Engineer: The target is a DUF2829 domain-containing protein from Streptomyces, and the binder is a nanobody.

Target sequence: MQALAEQAKHREEGMLHPTVDSMDYSEALRALKSGCCITRASWLEPGKYVYWVPPSSKRTPDGEVRDFVGYAVFVRPHKGERGGAEPWLPSFDALNADDWEIVDFGT

Starting design: EVQLVESGGGLVQPGRSLTLSCAASGFSVSSRPMGWYRQAPGKQRELVAAIYRDTTYYADSVKGRFTISRDNAKNSIYLQMNSLRPEDTALYYCAAKRRGPLESKYWGQGTQVTVSS

How does the starting design sit?

Analyst: Mostly against the target loop from Ala41 to Pro46. The binder's Ala50, Tyr52, Thr55 and Tyr57, all in CDR2, gather around target Leu44, while its Pro33 meets Ala41 and its framework Leu47 meets Pro46. Binder Arg53 and Lys97 form salt bridges with target Asp98 and Glu101, and the CDR3 backbone hydrogen-bonds to target Asp21 and Asp104. Numbering is sequential along each chain, not an antibody scheme.

All structures and binding outcomes here are predicted, not measured. Each design is compared with the template, meaning the best design so far.

Engineer: Is binding lost with Y57K?

Analyst: Yes, predicted binding declines. In the template, Tyr57 lies against target Leu44 and Glu45. With lysine there, no reliable pose emerges. A positive charge might seem suited to Glu45, but it probably cannot stand in for the broad face of the ring.

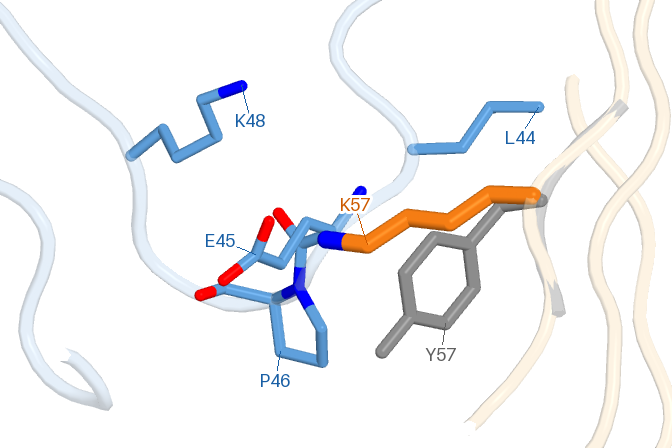
Y57K laid onto the template's pose, with the old side chain gray, the new one orange, and target Leu44, Glu45, Pro46 and Lys48 blue. In every panel, a dashed line is a polar contact in that particular model; the text counts only contacts that most of the models share.

Engineer: Does Y52V favour or disfavour binding?

Analyst: It disfavours binding in the prediction. Binder Tyr52 spans target Ala41, Ser42 and Leu44, and the valine design cannot be placed with confidence. A short, branched side chain likely covers too little of that loop.

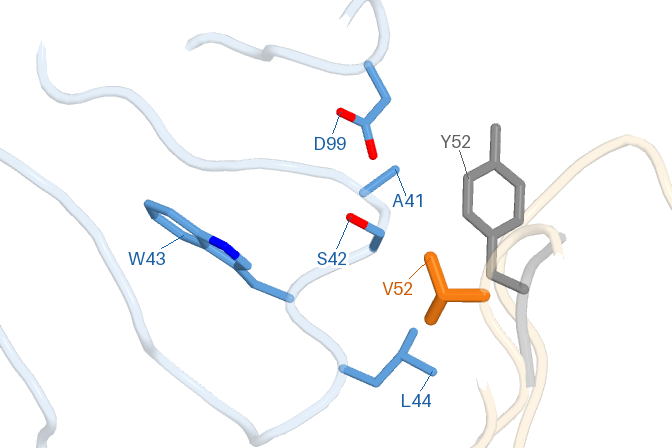
Y52V laid onto the template's pose, beside target Ala41, Ser42, Trp43, Leu44 and Asp99.

Engineer: Can the G100K design out-bind the template?

Analyst: No, it is predicted to tie, so glycine stays. Gly100 in CDR3 hydrogen-bonds through its backbone to target Asp21. With lysine the pose shifts, and the new residue only grazes target Pro18 and Asp21, without forming a salt bridge.

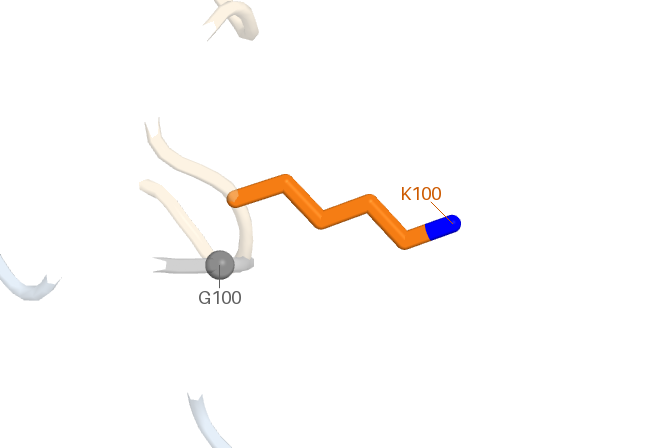
G100K, with the template binder laid onto the new pose and no target residue close enough to draw.

Engineer: Verdict on A50Y?

Analyst: Detrimental, as modelled. The small methyl group of binder Ala50 rests on target Leu44, and the tyrosine design has no dependable pose. With other CDR2 side chains already around that leucine, there may be no room for a ring.

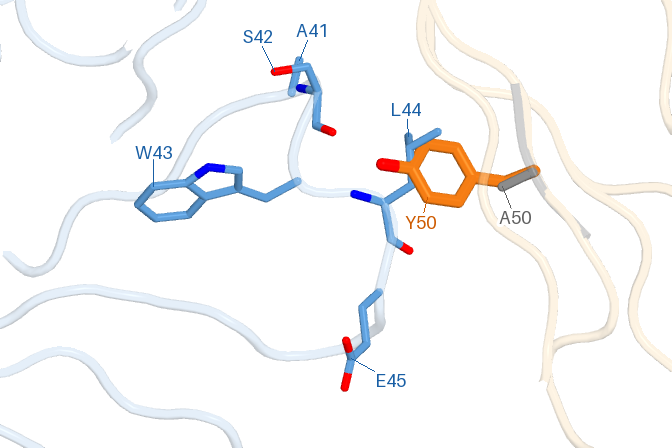
A50Y superimposed on the template's pose, with the target stretch from Ala41 to Glu45.

Engineer: Is binding lost with P33V and Y57K together?

Analyst: Yes, it is expected to weaken. In the template, Pro33 of CDR1 sits on target Ala41, and Tyr57 on target Leu44 and Glu45. The new design finds no convincing placement. Since Y57K is unfavourable alone, this says little about valine at position 33.

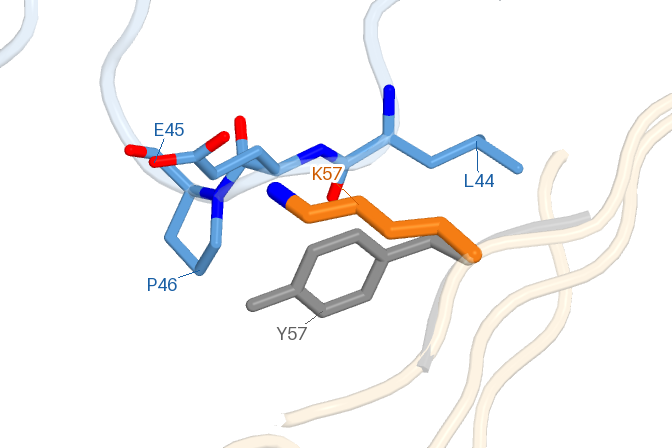
Y57K from the paired design, laid onto the template's pose near target Leu44, Glu45 and Pro46.

Engineer: Comment on whether R53S with Y57V favours or disfavours binding.

Analyst: The pair disfavours predicted binding. Serine lacks the charge that binder Arg53 offers target Asp98, and valine lacks the ring that covers target Leu44 and Glu45. The pose becomes uncertain, and either replacement or both could be responsible.

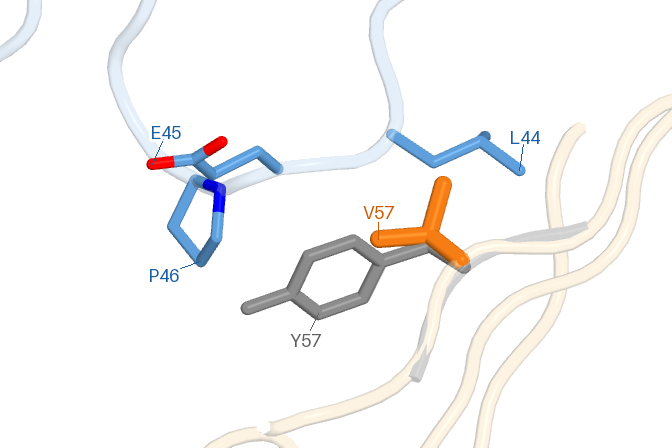
Y57V overlaid on the template's pose, with target Leu44, Glu45 and Pro46.

Engineer: Can I51V out-bind the template?

Analyst: No, the prediction is about level, and Ile51 stays. Either side chain at this CDR2 position only brushes target Leu44, so trimming a methyl group appears to matter little to the interface.

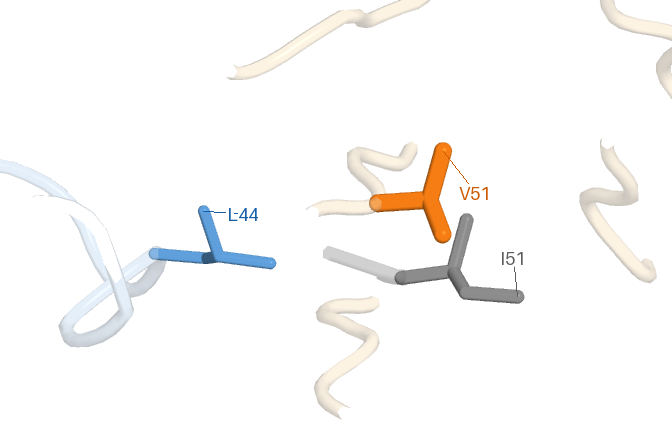
I51V beside target Leu44.

Engineer: Verdict on Y57D?

Analyst: Detrimental to predicted binding. The ring that meets target Leu44 and Glu45 is gone, and no trustworthy pose remains. Aspartate might repel Glu45, but lysine also does worse here, so lost packing is the likelier common cause.

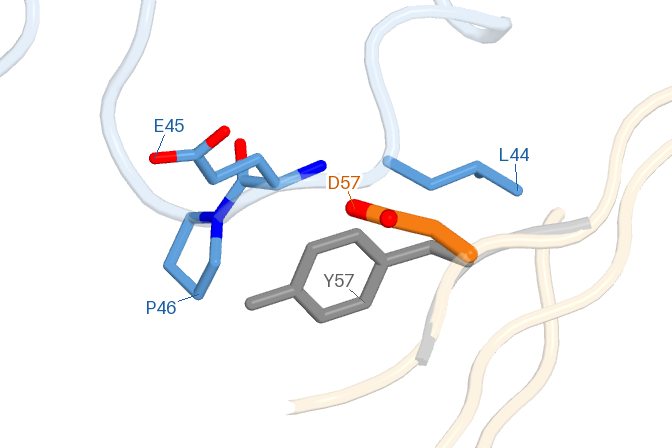
Y57D laid onto the template's pose, next to target Leu44, Glu45 and Pro46.

Engineer: Is binding lost with L102F?

Analyst: No, it's preserved in the model, though the template keeps its leucine. Leu102 in CDR3 rests against target Asp104, whereas phenylalanine makes only glancing contact with it. The larger hydrophobic group seems to gain nothing beside that charged residue.

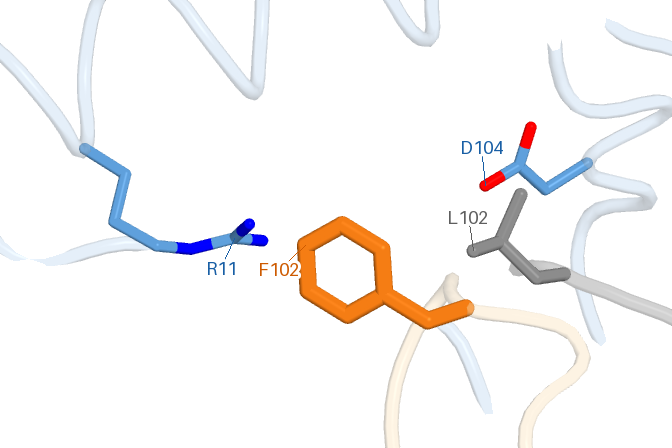
L102F with target Arg11 and Asp104.

Engineer: Do R53Y and R99H together favour or disfavour binding?

Analyst: They are predicted to disfavour it. Binder Arg53 pairs with target Asp98, while Arg99 in CDR3 only skims target Asp21 and Ser22. With both replaced, the binder has no clear placement. Removing positive charge near an acidic surface is a plausible cause, but the two effects cannot be separated.

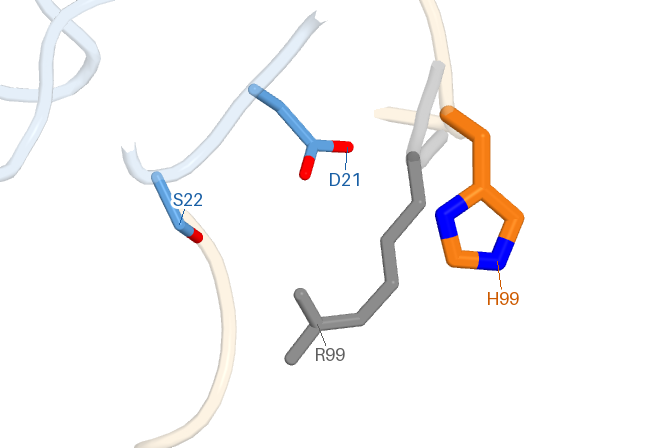
R99H superimposed on the template's pose, near target Asp21 and Ser22.

Engineer: Can the Y57S design out-bind the template?

Analyst: No, it falls short in the prediction. Serine keeps a hydroxyl but gives up the ring lying on target Leu44 and Glu45, and the pose is again unresolved. Positive, negative and small neutral replacements all do worse, which points to the tyrosine's packing surface.

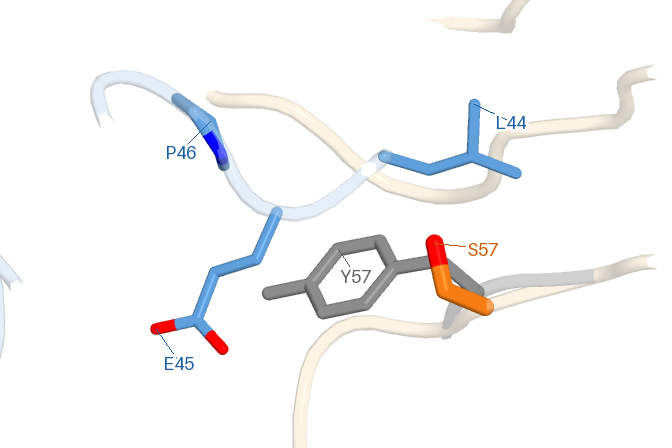
Y57S overlaid on the template's pose, with target Leu44, Glu45 and Pro46.

Engineer: Verdict on P33W?

Analyst: Detrimental, by prediction. Binder Pro33 fits compactly against target Ala41, and the tryptophan design yields no reliable complex. The indole may be too bulky, or CDR1 may depend on proline's rigidity.

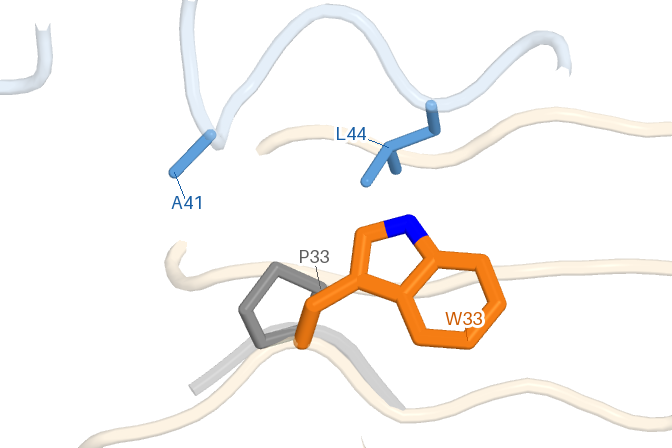
P33W laid onto the template's pose, beside target Ala41 and Leu44.

Engineer: Is binding lost with K97R and K105Y?

Analyst: No, there is a large predicted gain, and this design becomes the template. In place of the salt bridge from binder Lys97 to target Glu101, Arg97 hydrogen-bonds to the backbone of target Arg40, Ala41 and Trp43 and leans on Ala41. Further along CDR3, Lys105 has no steady contact, and Tyr105 just reaches target Pro46.

The pose shifts too. Binder Arg32 and Arg99 now form salt bridges with target Glu101, and binder Gly100 pairs backbone to backbone with target Asp104, while binder Tyr52 leaves target Leu44. Arginine can donate hydrogen bonds in several directions, which plausibly suits this loop's backbone, but the gain belongs to the two replacements together.

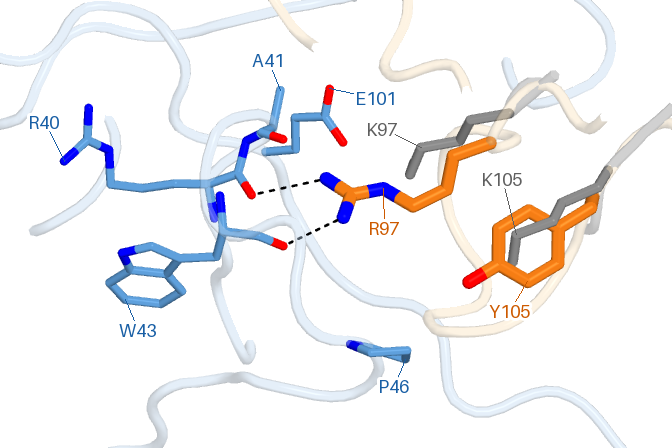
K97R and K105Y with target Arg40, Ala41, Trp43, Pro46 and Glu101.

Engineer: Comment on whether E103V favours or disfavours binding.

Analyst: It disfavours binding, as computed. In the new template, Glu103 of CDR3 lies against target Pro46, Gly47 and His78 and hydrogen-bonds to the histidine. In a shifted pose, the valine instead meets target Glu101 and Val103 and makes a backbone hydrogen bond with target Ile102.

Binder Pro33 and Tyr52 gain packing on target Leu44, and binder Tyr57 on target Pro46. However, Tyr52 leaves target Ala41, and the salt bridges from binder Arg32 and Arg53 disappear. The glutamate may help hold the orientation that lets those charges pair.

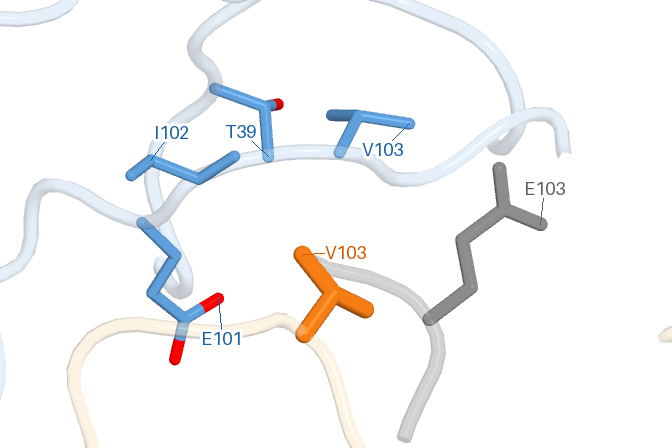
E103V with the template binder laid onto the new pose, near target Thr39, Glu101, Ile102 and Val103.

Engineer: Can a design with Y57K and R97I out-bind the template?

Analyst: No, it is predicted to fall far short. It removes the ring on target Leu44 and Glu45, and isoleucine's side chain cannot make arginine's hydrogen bonds to target Arg40, Ala41 and Trp43. No credible pose results, perhaps because two holds on the same stretch go at once.

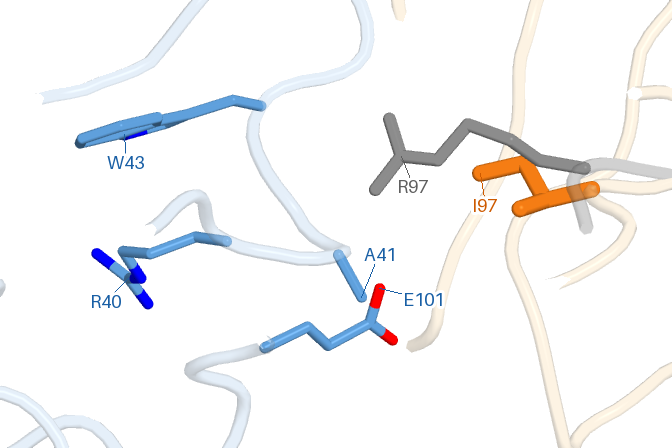
R97I laid onto the template's pose, with target Arg40, Ala41, Trp43 and Glu101.

Engineer: Verdict on T56L?

Analyst: Beneficial in the prediction, and Leu56 joins the template. Threonine and leucine alike make only slight contact with target Leu44 from this CDR2 position. Over in CDR3, binder Leu102 gains a backbone hydrogen bond with target Asp104 and loses its packing on target Thr39. The local contacts do not explain the improvement.

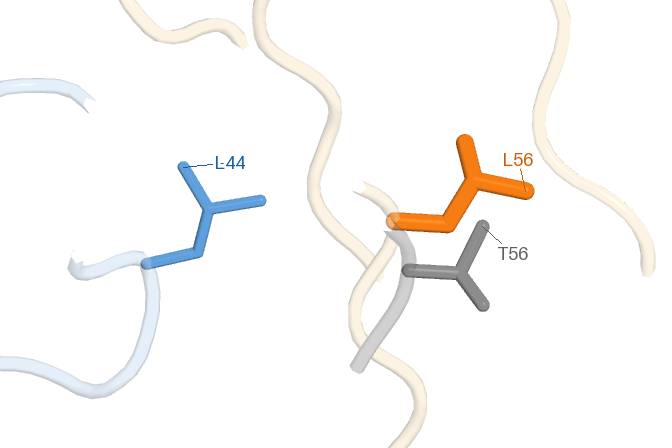
T56L beside target Leu44.

Engineer: Is binding lost with P101R?

Analyst: No, predicted binding improves, and Arg101 is carried forward. Pro101 in CDR3 rests on target Gly106, whereas arginine lies along target Asp104 and hydrogen-bonds to its backbone. Binder Gly100 gains a backbone hydrogen bond to target Glu101, and binder Leu102 regains target Thr39.

Some packing goes, that of binder Arg97 on target Ala41 and of binder Arg99 on target Asp21 and Glu101. Proline donates no hydrogen bonds and restricts the backbone, so arginine may let CDR3 settle better against this acidic region.

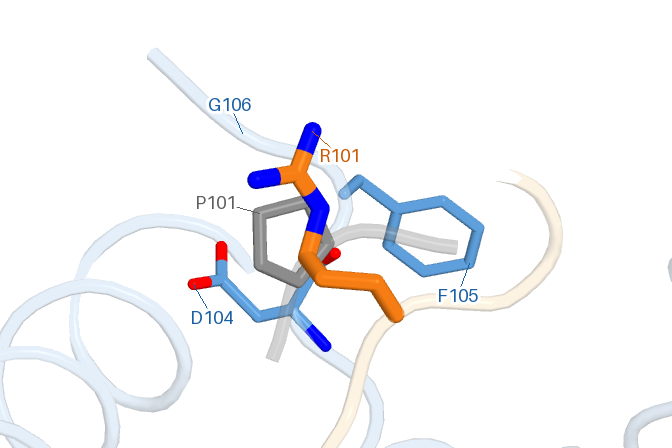
P101R with target Asp104, Phe105 and Gly106.

Engineer: Do Y57L and L102N together favour or disfavour binding?

Analyst: They strongly disfavour it in the model. Binder Leu57 still meets target Leu44 and Glu45, as tyrosine does. Binder Leu102 nestles among target Thr39, Gly47, Tyr49 and Val103, while asparagine keeps only Gly47 and Val103 and adds a hydrogen bond to the Gly47 backbone. Binder Arg99 trades its bonds to target Ser22 and Glu101 for a salt bridge with Asp21, and binder Arg97 regains packing on target Ala41.

A polar amide probably suits that partly hydrophobic patch poorly, but leucine may also be an incomplete substitute for the ring, so neither replacement takes the blame alone.

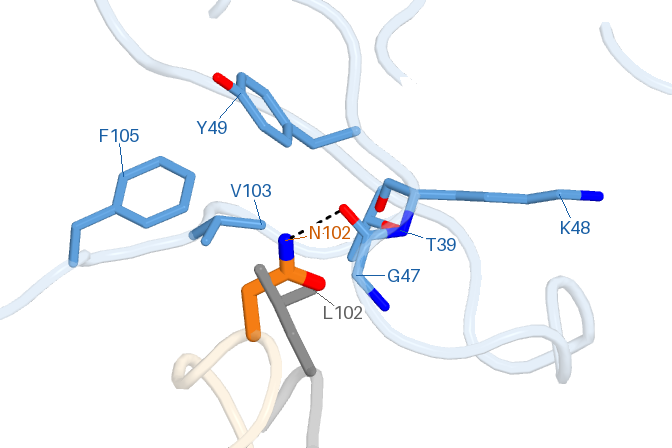
L102N among target Thr39, Gly47, Lys48, Tyr49, Val103 and Phe105.

Engineer: Can R97Y out-bind the template?

Analyst: No, its predicted binding is far weaker. Binder Arg97 bonds to the backbone of target Arg40, Ala41 and Trp43, whereas tyrosine turns to target Glu101, touching it and hydrogen-bonding to it. The binder also loses the Arg32 salt bridge to target Glu101, the Tyr52 contact with target Asp99 and the Arg99 hydrogen bond to target Ser22.

New contacts from binder Pro33, Arg101 and Leu102 to target Leu44, Gly106 and Asp104, respectively, apparently do not compensate. As a single replacement, this is the clearest sign that Arg97 anchors the pose.

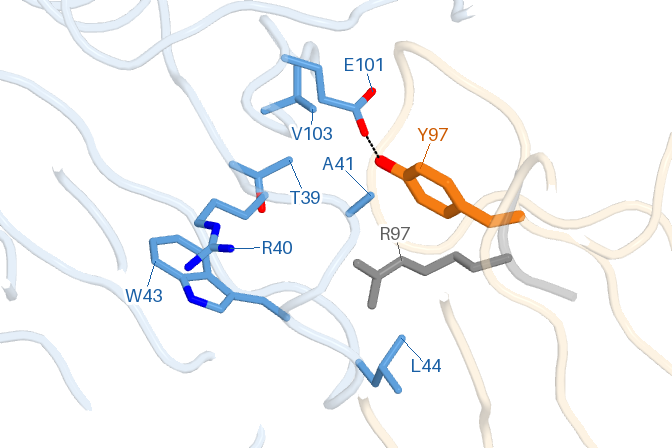
R97Y with target Thr39, Arg40, Ala41, Trp43, Leu44, Glu101 and Val103.

Engineer: Which design ranks highest overall?

Analyst: The one carrying T56L, K97R, P101R and K105Y. It is predicted to bind far better than the starting design, and its interface is modelled with confidence.

Final design: EVQLVESGGGLVQPGRSLTLSCAASGFSVSSRPMGWYRQAPGKQRELVAAIYRDTLYYADSVKGRFTISRDNAKNSIYLQMNSLRPEDTALYYCAARRRGRLESYYWGQGTQVTVSS

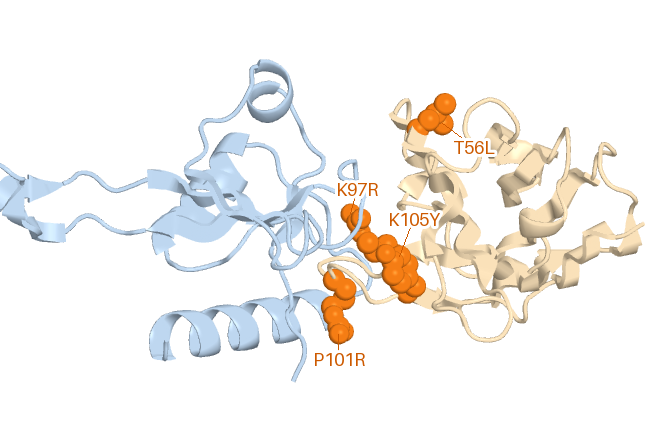
The whole final complex, with the target pale blue, the binder pale orange and the side chains that differ from the start as orange spheres.

Engineer: What does this target want from a binder?

Analyst: The predictions favour arginine at binder position 97, bonding to the backbone of target Arg40, Ala41 and Trp43. Along the same loop they favour binder tyrosines at 52 and 57, with compact residues at 33 and 50. Around that core, binder Arg32 and Arg99 pair with target Glu101, and binder Arg53 with target Asp98, though no single replacement isolates those salt bridges.

In CDR3, the preferred arrangement has Arg101 along target Asp104, Glu103 bonded to target His78, and Leu102 on the patch around target Tyr49 and Val103. Leucine at binder position 56 is favoured for no evident reason, and the separate value of binder Tyr105 is unknown.

The predictions argue against large rings at binder positions 33, 50 and 97, against valine at 52 or 103, and against small or charged side chains at 57. They also suggest caution with any replacement that wins new contacts at the cost of the existing hydrogen bonds and salt bridges.